Client: The target is a YCII-related domain-containing protein from a bacterium.
Target sequence: MSQRIAYVYFMDDKPQQIAEQIAAHIDYWKTAELSNYEGGPFSDHSGGLILFDAEDLENAQQIVEQDPFQKYQLLHCHRLKVWLPE
Starting nanobody, numbered sequentially along the chain: EVQLVESGGGLVQTGGSLRLSCTASGSISSFFVIGWYRQVPGTQYELVAGILRDGDTLYEDSVKGRFTISRDNAKNTLYLQMNSLKPEDTGMYYCAGFQKSATSGSWGQGTQVTVSS

A model of the two together, with the target as the first chain:
């Protein structure tokens, strides 16, 4: 059984490193072939929301850890939750 | 939707020069970054040269001193002057623009650069 995952992230103030990694970040999520994937930025571009299905929170954690924004420490903060839509 | 169209690629001998152009259908000054990306075979895209919204320029180490990125905001055009070309510079060059946290970007179709020895 899969779980609905919500991943919220906010960008750190590292514009040069973000510019270097943003193409790889987009490519990572595009090629991850995740079930029920939706992703996009907040309107102020301070961060974004990514929704997907994963086996459990541990599996979801392994997926988000490979995101170039996490690998290169380009996030001010992030949260990973199992989401129970009503 | 800002569309990007590259031109200026081709075949050139080692030591030669090329100038790539990227014409946008709208303003290029609104991107967080606009630049030239190259796909290394078997890997992801890498930034060759870019311009941040504040005007700062970025270069991959291997091209510093040989390549110059510039833009003309009035013409919505981005340029890459490529001098002292080497066979290692061979590849498909893409003009691309991104917002800081976006999950997608604006990409051109690519222009081939081939440097013969």
């Amino acid at each position: 059984m899969s779980q609905r995952i919500a991943y919220v992230y906010f960008m750190d103030d590292k514009p040069q490193q973000i510019a270097e990694q943003i193409a790889a970040h987009i490519d990572y999520w595009k090629t991850a072939e995740l079930s029920n994937y939706e992703g996009g930025p907040f309107s102020d571009h301070s961060g974004g929301l990514i929704l997907f299905d994963a086996e459990d929170l541990e599996n979801a954690q392994q997926i988000v850890e490979q995101d170039p924004f996490q690998k290169y420490q380009l996030l001010h903060c992030h949260r990973l939750k199992v989401w129970l839509p009503e | 939707e800002v569309q990007l169209v590259e031109s200026g690629g081709g075949l050139v001998q080692t030591g030669g020069s090329l100038r790539l152009s990227c014409t946008a259908s709208g303003s290029i000054s609104s991107f967080f970054v606009i630049g030239w990306y190259r796909q290394v075979p078997g890997t992801q895209y890498e930034l060759v040269a870019g311009i941040l919204r504040d005007g700062d320029t970025l270069y991959e180490d291997s091209v510093k001193g040989r390549f110059t990125i510039s833009r003309d905001n009035a013409k919505n055009t981005l340029y890459l002057q490529m001098n002292s070309l080497k066979p290692e510079d061979t590849g498909m060059y893409y003009c691309a623009g991104f917002q800081k946290s976006a999950t997608s970007g604006s990409w051109g179709q690519g222009t081939q650069v081939t440097v013969s020895s």
Nothing here comes from a binding experiment: the structures and the effects of every substitution are computed. First mutant: does Leu52 to Ser, in CDR2, leave binding intact?

Consultant: No, it is predicted to impair binding. In the template, the binder's Leu52 packs against the target's Pro15. Ser52 hardly reaches that proline, and the binder's Phe32 also loses its contact with the target's Ala19. The likely reason is that serine is too small and polar to replace a greasy contact. The starting design remains the template.

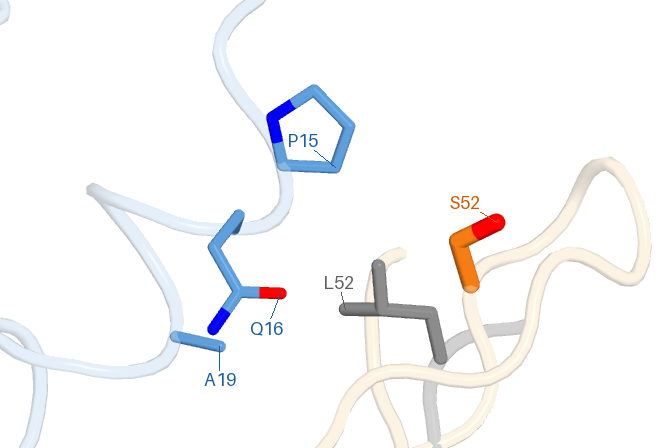
Close-up of Leu52 to Ser, old side chain gray and new one orange, with the target's Pro15, Gln16 and Ala19 in blue. Here and below, any dashes link polar atoms that lie close in one sampled model; some don't hold up in repeat predictions, and the text doesn't count them.

Client: Following Leu58 to Met in CDR2 together with Phe98 to Leu in CDR3, how does the binder compare with the template?

Consultant: It is predicted to bind far worse. In the template, Leu58 packs on the target's Gln16, while Phe98 sits against Ile22, Ala23 and Ile26 on a target helix. The model finds no trustworthy placement for the mutant, so its contacts can't be compared. Losing the aromatic ring at 98 may matter, but the two substitutions are not separated. The template stays as it was.

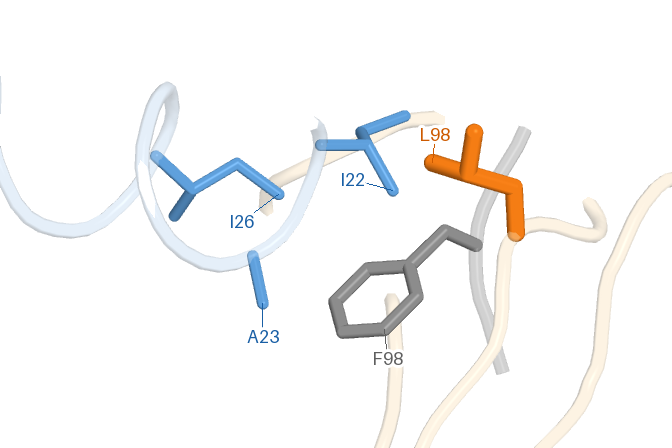
Close-up of Phe98 to Leu, with the mutant laid onto the earlier design's pose and the target's Ile22, Ala23 and Ile26 drawn.

Client: Is binding to the target enhanced by Phe32 to Asn, in CDR1?

Consultant: No, the prediction is that it is diminished. Phe32 of the template packs on the target's Pro15, Ile18 and Ala19, and Asn32 holds no lasting contact with the target. A small polar side chain probably suits this greasy patch poorly. The starting design is still the template.

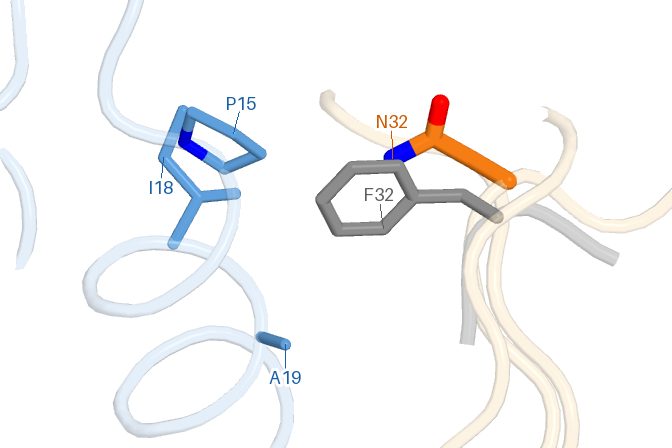
Close-up of Phe32 to Asn, with the target's Pro15, Ile18 and Ala19 drawn.

Client: Tell me whether Gln99 to Arg plus Lys100 to Leu, neighbours in CDR3, gains or loses affinity for the target.

Consultant: It gains affinity, by prediction. Gln99 packs on the target's His45, whereas Arg99 packs on Pro41. Lys100 lies against Met11 and Ile18, whereas Leu100 rests on Gly47 and Phe69. The whole pose shifts: the binder's Phe32 trades Pro15 and Ala19 for Ile22, and its Arg53 gains a hydrogen bond to His45. Leucine plausibly suits the greasy surface around Phe69 better than a charged lysine, though the pair was not split. This mutant becomes the template.

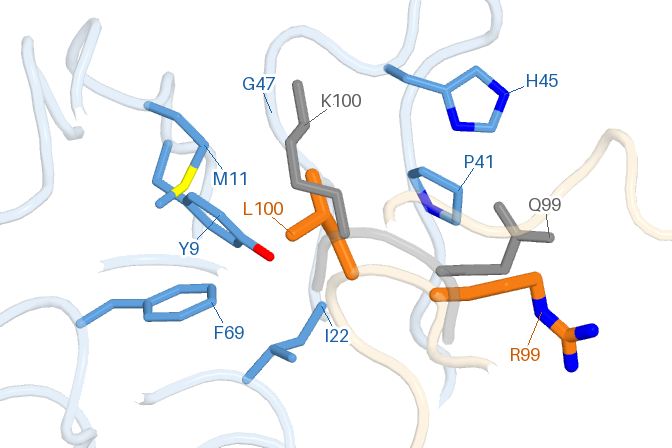
Close-up of Gln99 to Arg and Lys100 to Leu, with the old binder laid onto the new pose and the target's Tyr9, Met11, Ile22, Pro41, His45, Gly47 and Phe69 drawn.

Client: Briefly: Phe31 to Leu in CDR1 with Arg53 to Ser in CDR2, and binding?

Consultant: Improves it, according to the prediction. Phe31 has no lasting target contact, and Leu31 only grazes the target's His45. Arg53 both hydrogen-bonds to and packs on that histidine; Ser53 keeps only the packing. Elsewhere, the binder's Leu100 now reaches the target's Ile22. These contacts don't clearly explain the gain, and neither substitution can claim it alone. Both are carried into the new template.

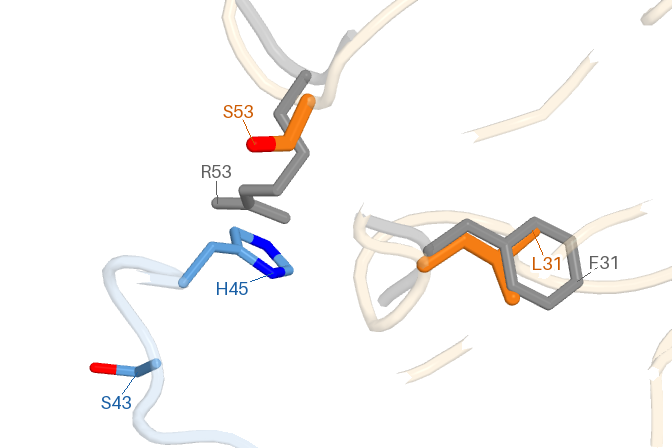
Close-up of Phe31 to Leu and Arg53 to Ser, with the target's Ser43 and His45 drawn.

Client: Any binding penalty from Ser53 to Ile in CDR2 combined with Ala102 to Met in CDR3?

Consultant: Yes, a large predicted penalty. Ile53 still packs on the target's His45, as Ser53 does. Ala102 touches Ile26, while Met102 lies on Trp29 and Tyr37. The binder's Ser29 loses its backbone hydrogen bond to His45, and Leu100 loses Ile22 and Pro41. The bulk of methionine may disturb the loop, but the pair leaves that unproven. The template is unchanged.

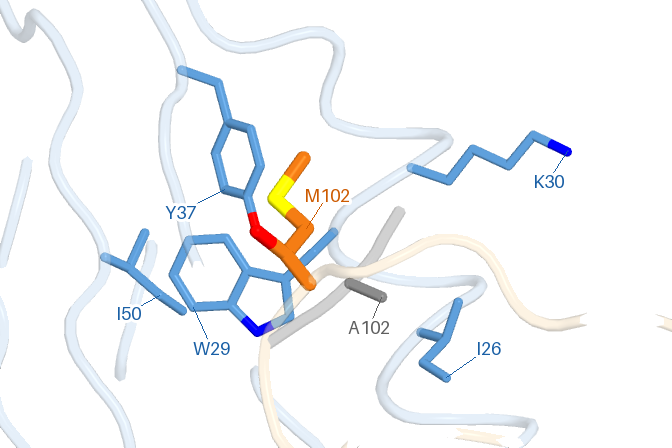
Close-up of Ala102 to Met, with the target's Ile26, Trp29, Lys30, Tyr37 and Ile50 drawn.

Client: Does Leu52 to Arg in CDR2, with Gly105 to Ser in CDR3, leave binding intact?

Consultant: No, it is predicted to impair binding. Arg52 still packs on the target's Pro15, as Leu52 does, and Ser105 makes firmer contact with Ile26 than Gly105. The contact list therefore doesn't account for the loss. One possibility is that a charged side chain gains little from resting on a proline, but Ser105 could equally be at fault. The template holds.

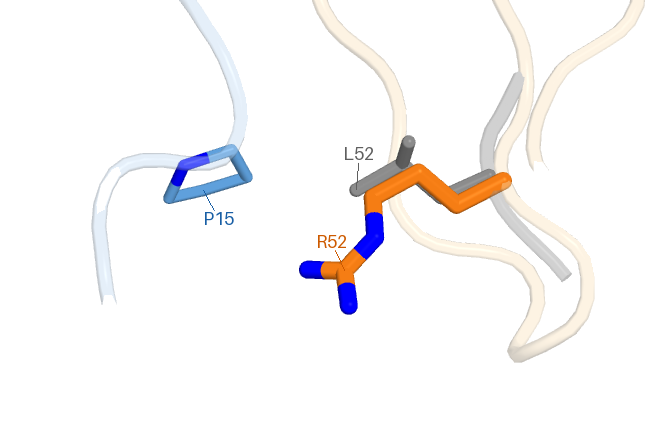
Close-up of Leu52 to Arg, with the target's Pro15 drawn.

Client: Following Ala102 to Gly, in CDR3, how does the binder compare with the template?

Consultant: It is predicted to bind better. Ala102 packs on the target's Ile26; Gly102 gives that up, and its backbone hydrogen-bonds to Tyr37 instead. The binder's Leu100 adds a backbone hydrogen bond to Tyr9 and packing on Met11, while losing Ile22 and Pro41. Glycine's small size may let the loop settle closer to the target. This mutant is the new template.

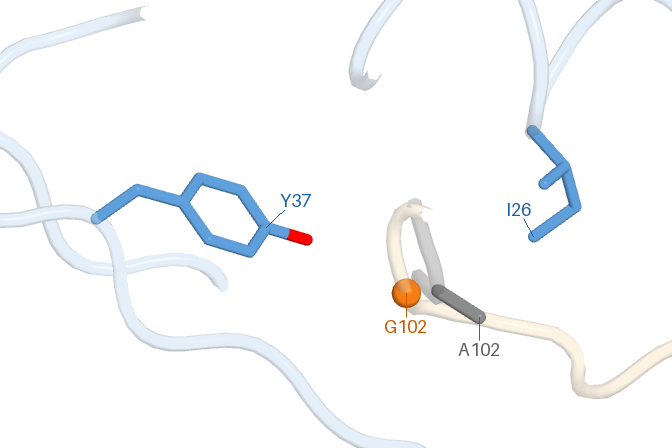
Close-up of Ala102 to Gly, with the target's Ile26 and Tyr37 drawn.

Client: Is binding to the target enhanced by Tyr59 to His, in CDR2?

Consultant: No, it is essentially unaltered in the prediction. Residue 59 touches the target through its backbone, which hydrogen-bonds to the target's Gln16 with either side chain. That probably explains why the swap matters so little. Tyr59 stays in the template.

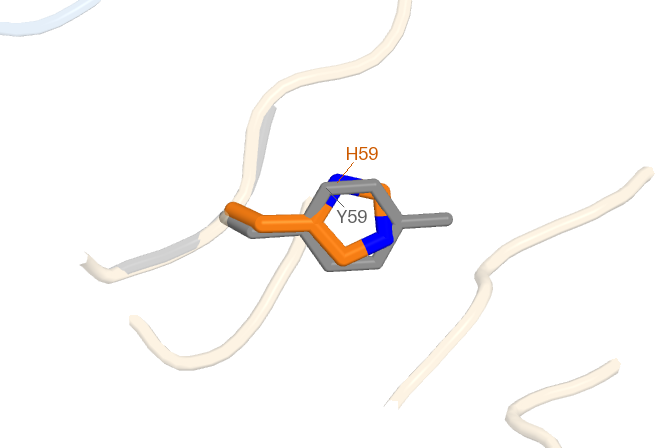
Close-up of Tyr59 to His; no target residue lies close enough to be drawn.

Client: Tell me whether Phe32 to Met in CDR1 plus Ser53 to Thr in CDR2 gains or loses affinity for the target.

Consultant: It loses affinity, by prediction. Phe32 of the template packs on the target's Ile18 and Ile22; Met32 keeps only Ile22. Thr53 stays on His45, as Ser53 does, but the binder's Leu52 loses Pro15. Methionine is greasy but lacks the flat ring, which may be what this patch favors, although Thr53 might contribute to the loss. The template stands.

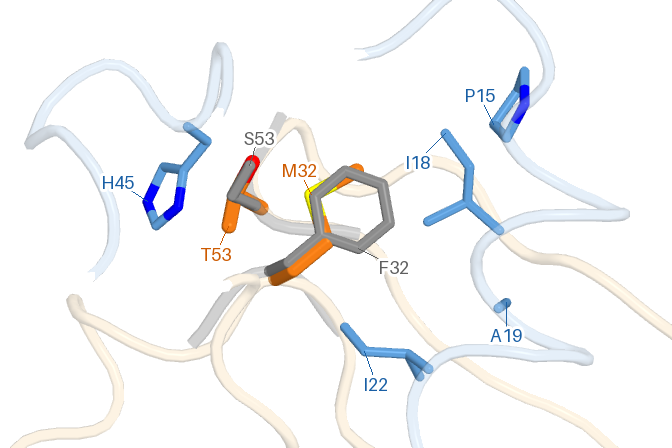
Close-up of Phe32 to Met and Ser53 to Thr, with the target's Pro15, Ile18, Ala19, Ile22 and His45 drawn.

Client: Briefly: Thr103 to Arg, in CDR3, and binding?

Consultant: Impairs it, and the predicted loss is large. Thr103 packs on the target's Trp29, Lys30 and Tyr37. Arg103 keeps all three and adds hydrogen bonds to Trp29 and Tyr37, so more contact doesn't mean better binding here. Two contacts do go: the backbone bond from the binder's Ser29 to His45, and the one from Ser101 to Leu49. A plausible cause is placing a positive charge beside the target's Lys30. The template is kept.

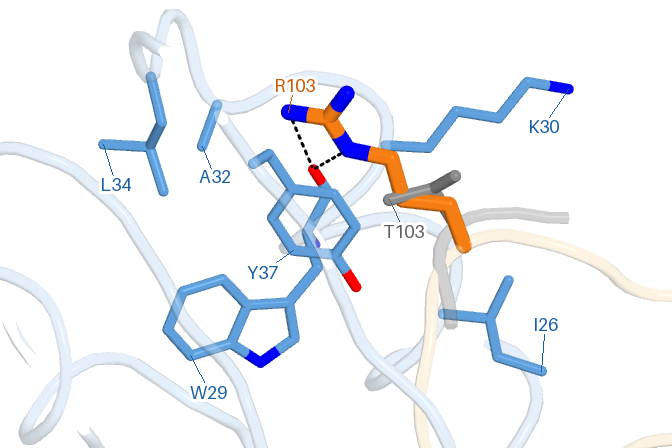
Close-up of Thr103 to Arg, with the target's Ile26, Trp29, Lys30, Ala32, Leu34 and Tyr37 drawn.

Client: Any binding penalty from Leu52 to Ile, in CDR2?

Consultant: None, and no bonus either, as predicted. Ile52 packs on the target's Pro15 just as Leu52 does. The two side chains are equally greasy and alike in size, which probably makes them interchangeable here. Leu52 remains in the template.

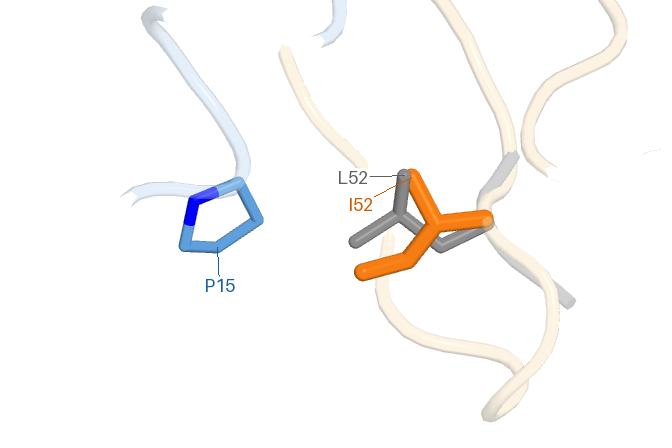
Close-up of Leu52 to Ile, with the target's Pro15 drawn.

Client: Does Ser53 to Tyr in CDR2, with Ser101 to Met in CDR3, leave binding intact?

Consultant: No, it is predicted to impair binding severely. Tyr53 stays on the target's His45. Ser101 uses its side chain to hydrogen-bond to the backbone of Gly40 and Leu49; Met101 cannot, and spreads over Tyr9, Gly39, Gly40, Pro41, Gly48 and Ile50 instead. Losing those polar bonds is a likely cause, though Tyr53 is not ruled out. The template is unchanged.

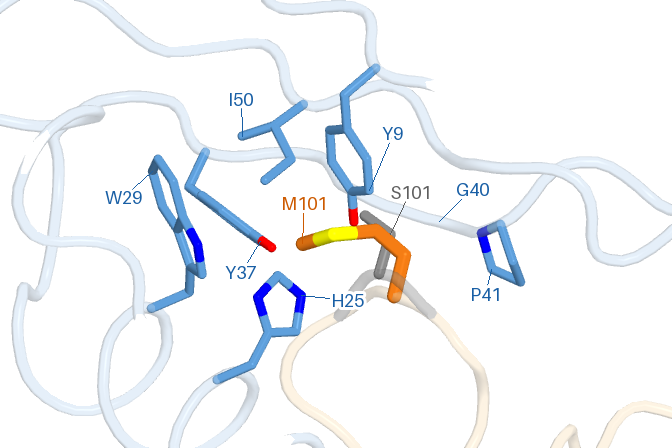
Close-up of Ser101 to Met, with the target's Tyr9, His25, Trp29, Tyr37, Gly40, Pro41 and Ile50 drawn.

Client: Following Gly102 to Phe, in CDR3, how does the binder compare with the template?

Consultant: It is predicted to bind far worse. Gly102 offers a backbone hydrogen bond to the target's Tyr37. Phe102 loses it and packs on His25, Trp29, Tyr37 and Ile50, while the binder's Phe32 and Val33 both leave Ile22. The ring is probably too large for this spot, despite its many contacts. Gly102 stays.

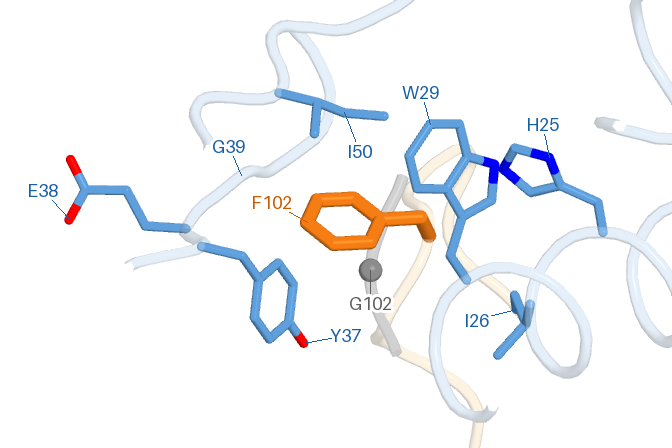
Close-up of Gly102 to Phe, with the target's His25, Ile26, Trp29, Tyr37, Glu38, Gly39 and Ile50 drawn.

Client: Is binding to the target enhanced by Leu58 to His in CDR2 together with Leu100 to Phe in CDR3?

Consultant: No, the prediction is that it is greatly diminished. His58 gains hydrogen bonds to the target's Gln16 and Glu20, where Leu58 only packs on Gln16. Leu100, however, has backbone bonds to Tyr9 and His25 and packs on Gly47 and Phe69; Phe100 loses all of these, and the pose shifts. Phenylalanine may be too bulky there, but the pair is not separated. The template holds.

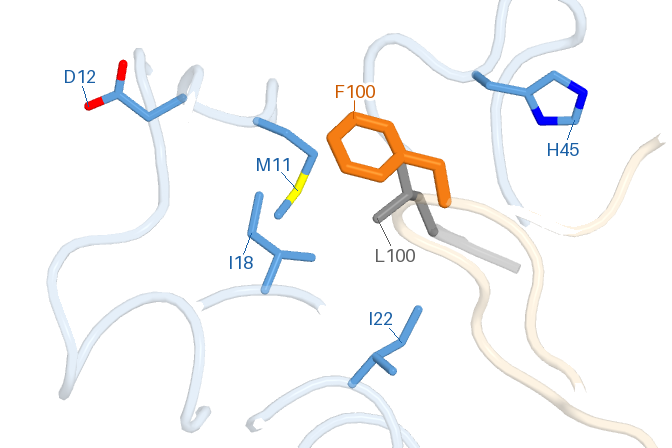
Close-up of Leu100 to Phe, with the old binder laid onto the new pose and the target's Met11, Asp12, Ile18, Ile22 and His45 drawn.

Client: Tell me whether Arg99 to Glu plus Ser101 to Thr, both in CDR3, gains or loses affinity for the target.

Consultant: It loses affinity, by a large predicted margin. Glu99 packs on the target's Pro41, as Arg99 does, but with the opposite charge. Thr101 swaps Ser101's bonds to the backbone of Gly40 and Leu49 for one to Tyr9. Threonine's extra bulk may cost the loop its fit, though the charge reversal could also contribute. The template is retained.

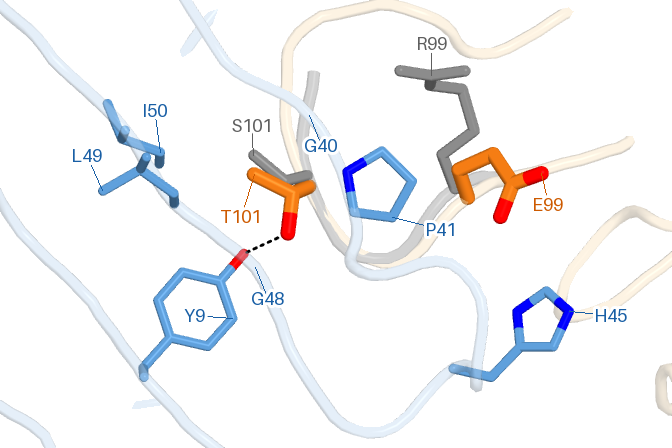
Close-up of Arg99 to Glu and Ser101 to Thr, with the target's Tyr9, Gly40, Pro41, His45, Gly48, Leu49 and Ile50 drawn.

Client: Which design is the overall best?

Consultant: The template carrying Phe31 to Leu, Arg53 to Ser, Gln99 to Arg, Lys100 to Leu and Ala102 to Gly. It is predicted to bind far better than the starting design.
Best design: EVQLVESGGGLVQTGGSLRLSCTASGSISSLFVIGWYRQVPGTQYELVAGILSDGDTLYEDSVKGRFTISRDNAKNTLYLQMNSLKPEDTGMYYCAGFRLSGTSGSWGQGTQVTVSS

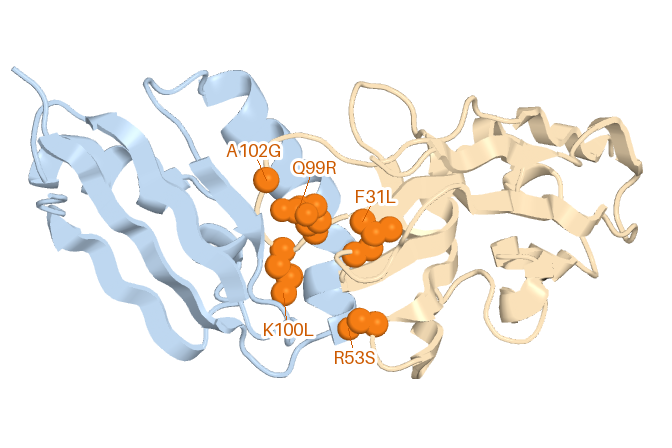
The whole complex, target pale blue and binder pale orange, with the side chains that differ from the start as orange spheres.

Client: What does this target want from a binder?

Consultant: The predictions favor greasy side chains against the target's helix. At 52, leucine or isoleucine suits Pro15, and serine does not. At 32, keep phenylalanine: asparagine is worse, and methionine looks worse in a paired mutant. Phe98 and Leu58 are best kept, though they were changed only in pairs.

In CDR3, small residues matter most. Glycine at 102 beats alanine, and phenylalanine there is very costly. Keep Ser101, whose side chain bonds to the target's backbone; both replacements fare badly, each alongside another substitution. Keep Thr103, and avoid arginine beside Lys30. Leucine at 100 and arginine at 99 arrive together in a favorable pair, so their separate worth is unknown.

Serine at 53 is a reasonable choice near His45, but no mutant isolates it. Position 59 tolerates histidine, since its backbone makes the contact.

Finally, don't judge a substitution by its contact count: Arg103 and Phe102 both add packing or hydrogen bonds and are still predicted to bind far worse.